Student: The target is small ribosomal subunit protein bS16 from the Microgenomates group: MLKIRLSRTGKKHAPHYRIVVTETRSKRDGKIVAQIGHWHPKEKQLVADHNVYLSWITQGAAPSPTVRKLFTSEN

The starting nanobody binder, numbered sequentially along its chain, is: EVQLVESGGGLVQPGRSLTLSCAASGFTISDKAMGWYRQAPGKQRELVAAISSGGTGYADSVKGRFTISRDNAKNSIYLQMNSLRPEDTALYYCAASVSSYSPLYWGQGTQVTVSS

Tutor: Every structure and outcome here comes from computed predictions and comparisons between them, not from measurement.

Student: In the first step, how do histidine in place of the binder's Ile51 and asparagine in place of Pro103 affect binding?

Tutor: Negatively, the predictions suggest. Ile51 originally grazes target Thr58, and Pro103 rests against target Asn75. The variant has no reliable placement, so neither edit can be singled out. The starting design remains the baseline, our best so far.

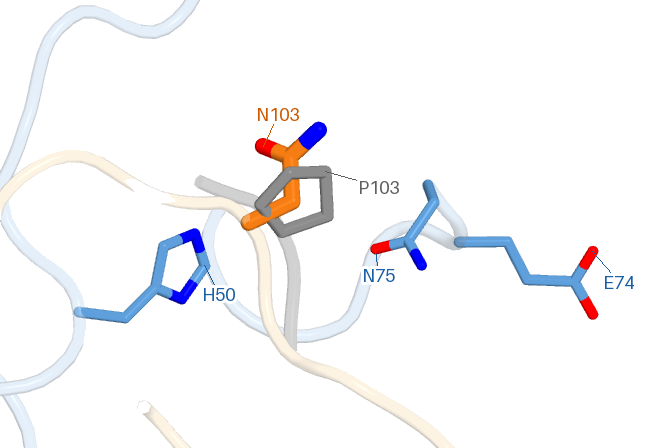
Asparagine (orange) in place of Pro103 (gray), with target His50, Glu74 and Asn75 in blue. The close-ups each come from a single predicted structure, whose polar contacts are dashed; the discussion ignores those that don't recur across predictions.

Student: With asparagine in place of Asp31, does the binder become less sticky?

Tutor: No, it is predicted to be about equally sticky. Either side chain only brushes target Asn51, so the charge seems unimportant. The baseline keeps Asp31.

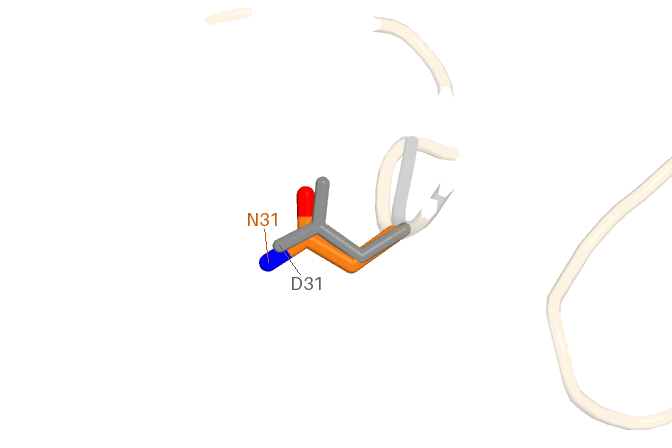
Asparagine in place of Asp31, with no target residue near enough to draw.

Student: What is expected from tyrosine in place of Ala33 and asparagine in place of Ser102?

Tutor: Diminished predicted binding, so both are dropped. Ala33 nestles against target Asn51 and Leu54, with a backbone hydrogen bond to the former, while Ser102 skims target His50. The variant's position is uncertain; a large ring may not fit at 33, though that edit is not isolated.

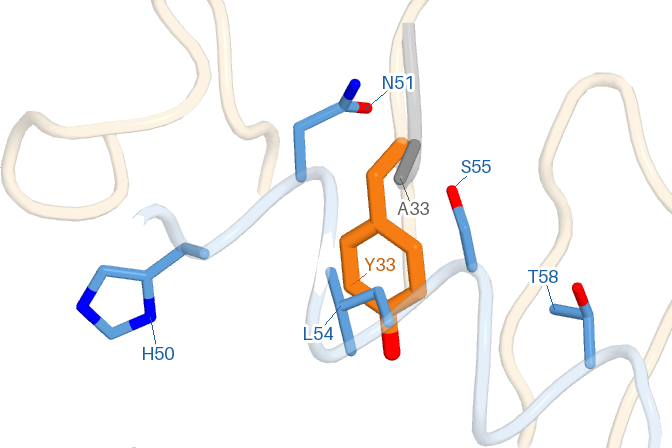
Tyrosine in place of Ala33, overlaid on the earlier pose beside target Asn51 and Leu54.

Student: How would you describe the impact of leucine in place of Ser97?

Tutor: Negative, as modelled, and the baseline stands. Serine lies against target His50 and Asn51 and hydrogen-bonds to the latter's backbone. Leucine yields no dependable arrangement, perhaps because its greasy bulk crowds this polar spot.

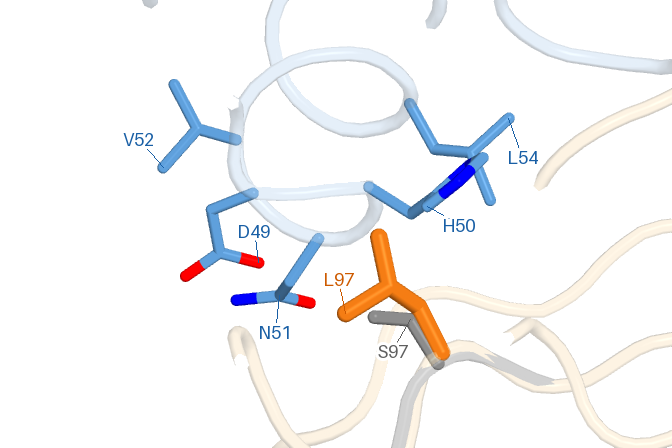
Leucine in place of Ser97, overlaid on the earlier pose beside target His50 and Asn51.

Student: Does serine in place of Pro103 make the binder less sticky?

Tutor: No, predicted stickiness is about the same, and proline stays. Serine largely gives up contact with target Asn75. Binder Ser52 and Tyr101 lose their packing with target Ser55 and Val47 respectively, while binder Gln44 reaches target Lys69, possibly compensating.

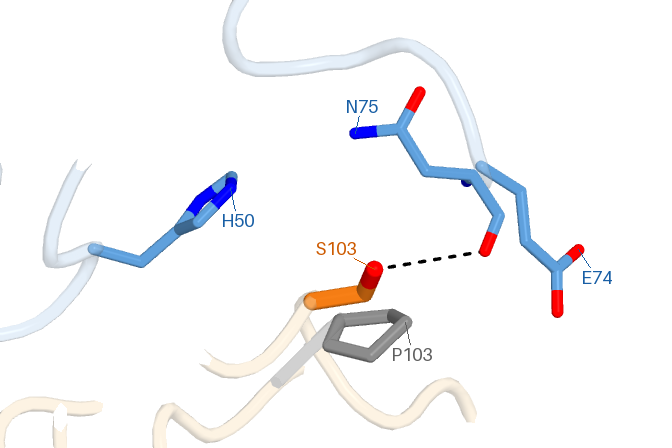
Serine in place of Pro103, with target His50, Glu74 and Asn75.

Student: What is the expected outcome of arginine in place of Ser52?

Tutor: Weaker predicted binding, so serine stays. It fits against target Ser55 and Thr58 and hydrogen-bonds to the threonine. The variant cannot be placed with confidence; arginine may be too long for a site so close to the target helix.

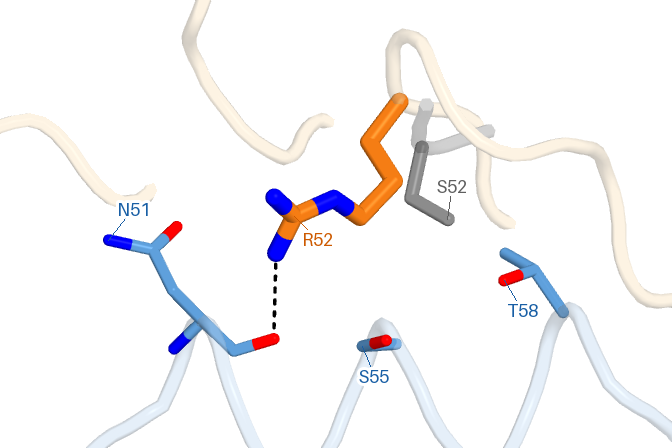
Arginine in place of Ser52, with target Asn51, Ser55 and Thr58.

Student: What impact do asparagine in place of Ser97 and isoleucine in place of Tyr101 have?

Tutor: A negligible one in the predictions, and neither is kept. Asn97 still meets target His50 and has a backbone hydrogen bond with target Asn51. Ile101 loses tyrosine's contacts with target Val47 and Ala48, and binder Ser100 loses its hydrogen bond to target Asp49. The contacts do not explain why this costs so little.

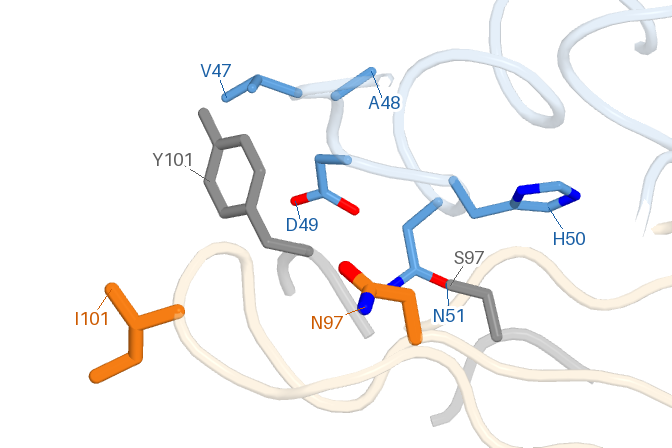
Asparagine in place of Ser97 and isoleucine in place of Tyr101, with target Val47 through Asn51.

Student: With alanine in place of Gly57 and isoleucine in place of Ser97, is the binder less sticky?

Tutor: Yes, it is predicted to be, so the baseline holds. Gly57 lightly touches target Ile57 and Thr58, and the variant has no trustworthy placement. Isoleucine may crowd position 97 as leucine seems to, but the alanine could also contribute.

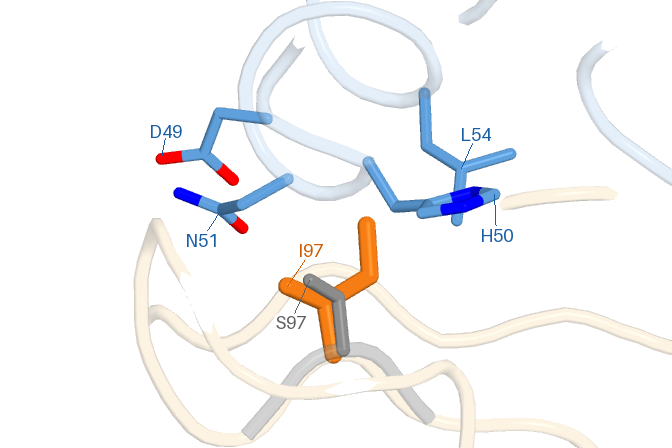
Isoleucine in place of Ser97, overlaid on the earlier pose beside target His50 and Asn51.

Student: What should I expect from aspartate in place of Gly54 and alanine in place of Ser97?

Tutor: Improved predicted binding, and both enter the baseline. Where glycine hardly reaches target Thr58, Asp54 hydrogen-bonds to target Ser55 and Gln59 and leans on the latter. A carboxylate suits such hydrogen-bond donors. Ala97 still packs against target His50 and Asn51 without serine's hydrogen bond. Binder Arg45 gains a backbone hydrogen bond with target Thr72, while binder Ser52 slips off target Ser55. The credit belongs to the pair.

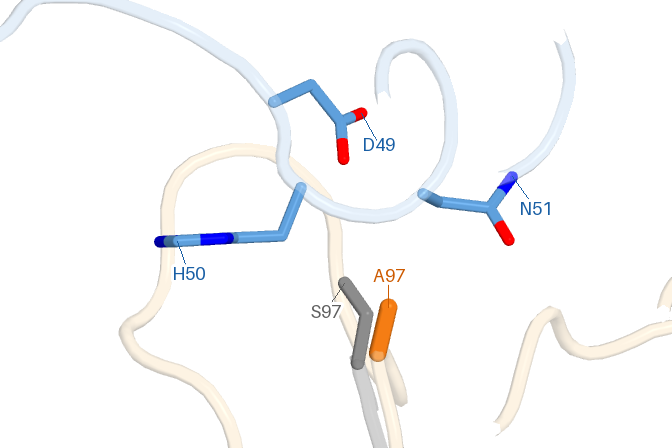
Alanine in place of Ser97, with target Asp49, His50 and Asn51.

Student: How would you describe the impact of alanine in place of both Ser52 and Gly55?

Tutor: Negative, by prediction, so neither is kept. Ala52 touches target Ser55 but has no hydroxyl to bond with target Thr58, and binder Ala55 adds little contact. Binder Asp54 also loses its bond to target Ser55 and its packing against Gln59. A backbone hydrogen bond gained between binder Ala97 and target Asn51 apparently cannot compensate.

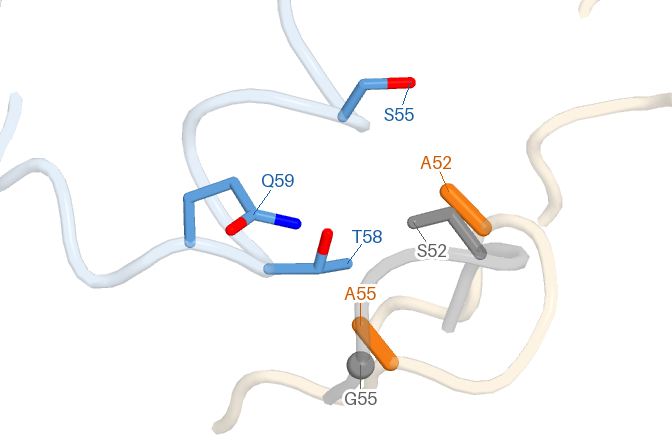
Alanine in place of Ser52 and Gly55, with target Ser55, Thr58 and Gln59.

Student: With methionine in place of Tyr101 and phenylalanine in place of Leu104, does the binder become less sticky?

Tutor: No, it is predicted to be stickier, and this becomes the baseline. Position 101 expands from target Ala48 alone to the Val47, Ala48 and Asp49 strand. Position 104 keeps target His50 and adds Leu54 and Phe71. A flexible chain along the strand and a ring against hydrophobic helix residues plausibly fit better, though their shares are unknown. Binder Ser102 gains a backbone hydrogen bond with target His50, while binder Arg45 and Asp54 lose their bonds to target Thr72 and Ser55 respectively.

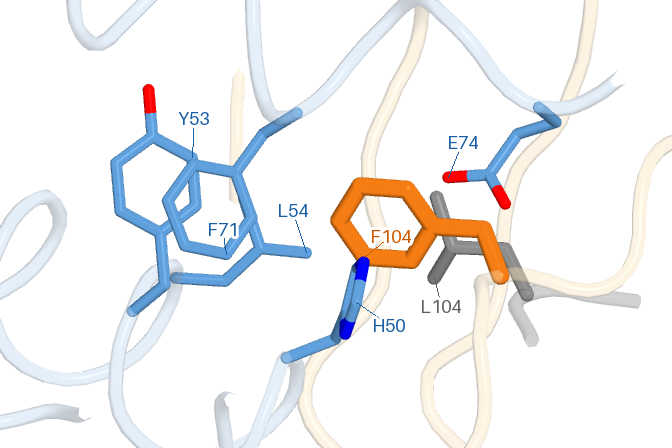
Phenylalanine in place of Leu104, with target His50, Tyr53, Leu54 and Phe71.

Student: What is the expected outcome of valine in place of Ser52 and lysine in place of Pro103?

Tutor: Greatly diminished predicted binding, and both are discarded. Valine cannot reproduce serine's hydrogen bond to target Thr58. Pro103 only grazes target His50, though lysine there could also hurt. Without a convincing bound arrangement, the cause stays uncertain.

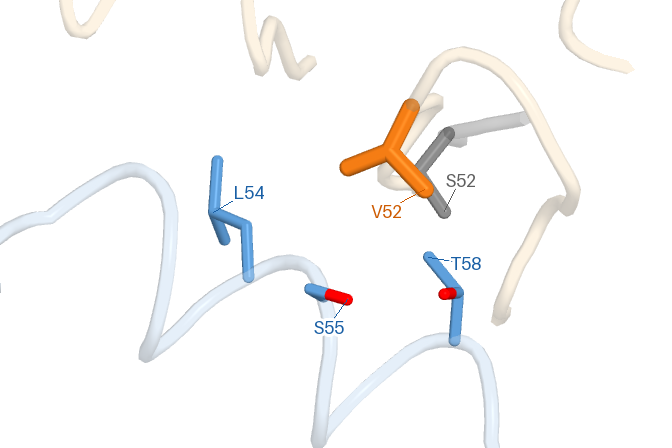
Valine in place of Ser52, with target Leu54, Ser55 and Thr58.

Student: How does asparagine in place of both Ala97 and Phe104 affect binding?

Tutor: Negatively, as computed, so the baseline stays. Asn97 retains contact with target His50 and Asn51. Asn104 hydrogen-bonds to target His50 but abandons Leu54 and Phe71. Binder Met101 loses target Val47 and Ala48, and binder Ser100 touches target Asp49 without bonding. Since Asn97 appears tolerated in an earlier step, losing the ring is the likelier cause.

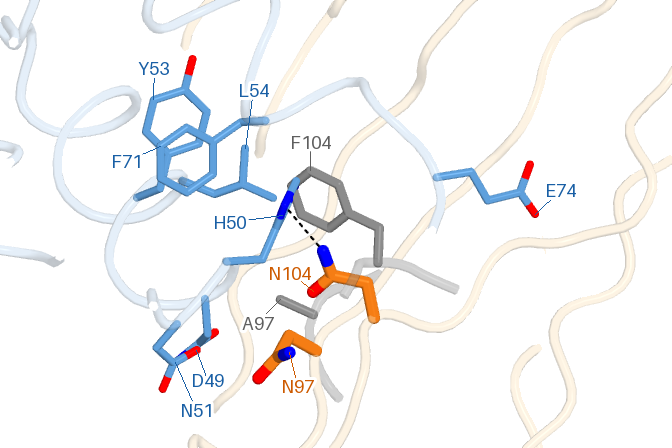
Asparagine in place of Ala97 and Phe104, with target His50, Asn51, Leu54 and Phe71.

Student: Do histidine in place of Gly55 and glutamine in place of Pro103 make the binder less sticky?

Tutor: Yes, far less in the predictions, and neither is kept. His55 adds packing against target Thr58 and Gln59, while Gln103 remains peripheral. Binder Ser52 switches its hydrogen bond from target Thr58 to Ser55, binder Asp54 stops packing against target Gln59, and binder Ser100 loses its bond to target Asp49. Bulk at binder position 55 may displace its loop, although the edits are not separated.

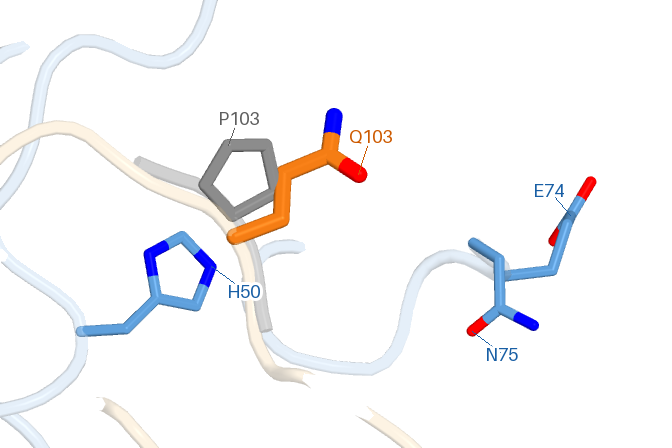
Glutamine in place of Pro103, with target His50, Glu74 and Asn75.

Student: What is expected from glutamine in place of Gly55 and glutamate in place of Met101?

Tutor: Weaker modelled binding, leaving the baseline unchanged. Glu101 loses methionine's close fit along the strand, perhaps repelled by target Asp49. Gln55 only brushes target Thr58 and Gln59. Despite some new contacts, binder Ser52 and Ser100 again lose their bonds to target Thr58 and Asp49, and binder Asp54 its packing against target Gln59. Either edit could be responsible.

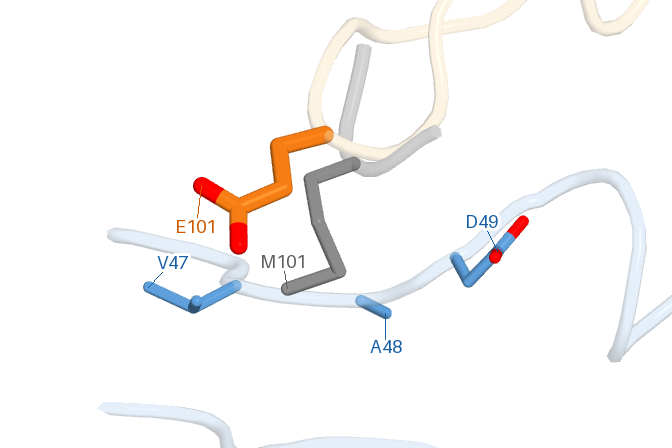
Glutamate in place of Met101, with target Val47, Ala48 and Asp49.

Student: How would you describe the impact of glutamine in place of Ile51?

Tutor: Positive, the predictions say, and it joins the baseline. Both residues scarcely touch target Thr58, so the effect seems indirect. Binder Asp54 regains its bond to target Ser55, and binder Pro103 and Phe104 reach target Glu74 and Tyr53 respectively. Binder Leu47 and Ser52 lose packing against target Leu54 and Thr58. The contacts do not reveal what drives this shift.

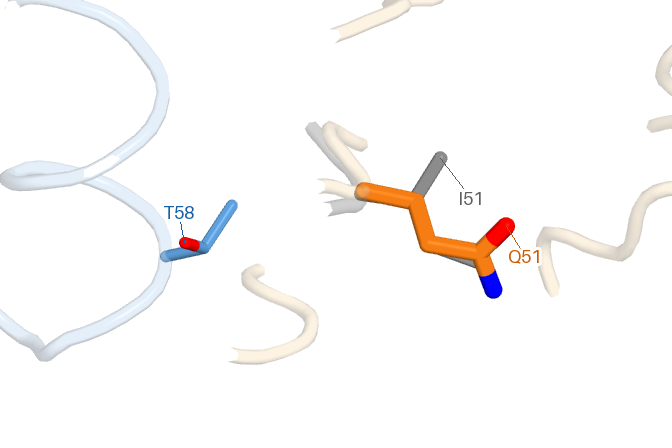
Glutamine in place of Ile51, with target Thr58.

Student: Which design is best overall?

Tutor: The one carrying Gln51, Asp54, Ala97, Met101 and Phe104. It is predicted to bind far better than the start, with moderate confidence in its interface: EVQLVESGGGLVQPGRSLTLSCAASGFTISDKAMGWYRQAPGKQRELVAAQSSDGTGYADSVKGRFTISRDNAKNSIYLQMNSLRPEDTALYYCAAAVSSMSPFYWGQGTQVTVSS

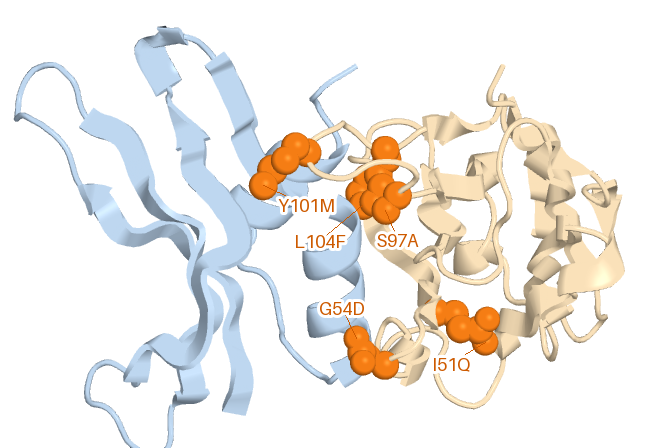
The final complex, with the target pale blue, the binder pale orange and the changed side chains as orange spheres.

Student: What does this target want from a binder?

Tutor: The predictions favor nonpolar packing from the binder's CDR3 loop: flexible Met101 along target Val47 to Asp49, and aromatic Phe104 against target His50, Tyr53 and Leu54. They favor short hydrogen-bonding side chains too, with binder Ser52, Asp54 and Ser100 meeting target Thr58, Ser55 and Asp49 respectively. Small residues at binder positions 33 and 97 suit the close approach to target Asn51, and binder Gln51 appears to help indirectly. In the binder's framework, Leu47 covers target Ile57, while Tyr37 and Trp106 meet target Thr72.

They disfavor arginine at binder position 52 and leucine at 97. Paired edits suggest, less firmly, also avoiding nonpolar replacements for Ser52, any side chain at 55, a large ring at 33, isoleucine at 97, negative charge at 101 and a small polar residue at 104.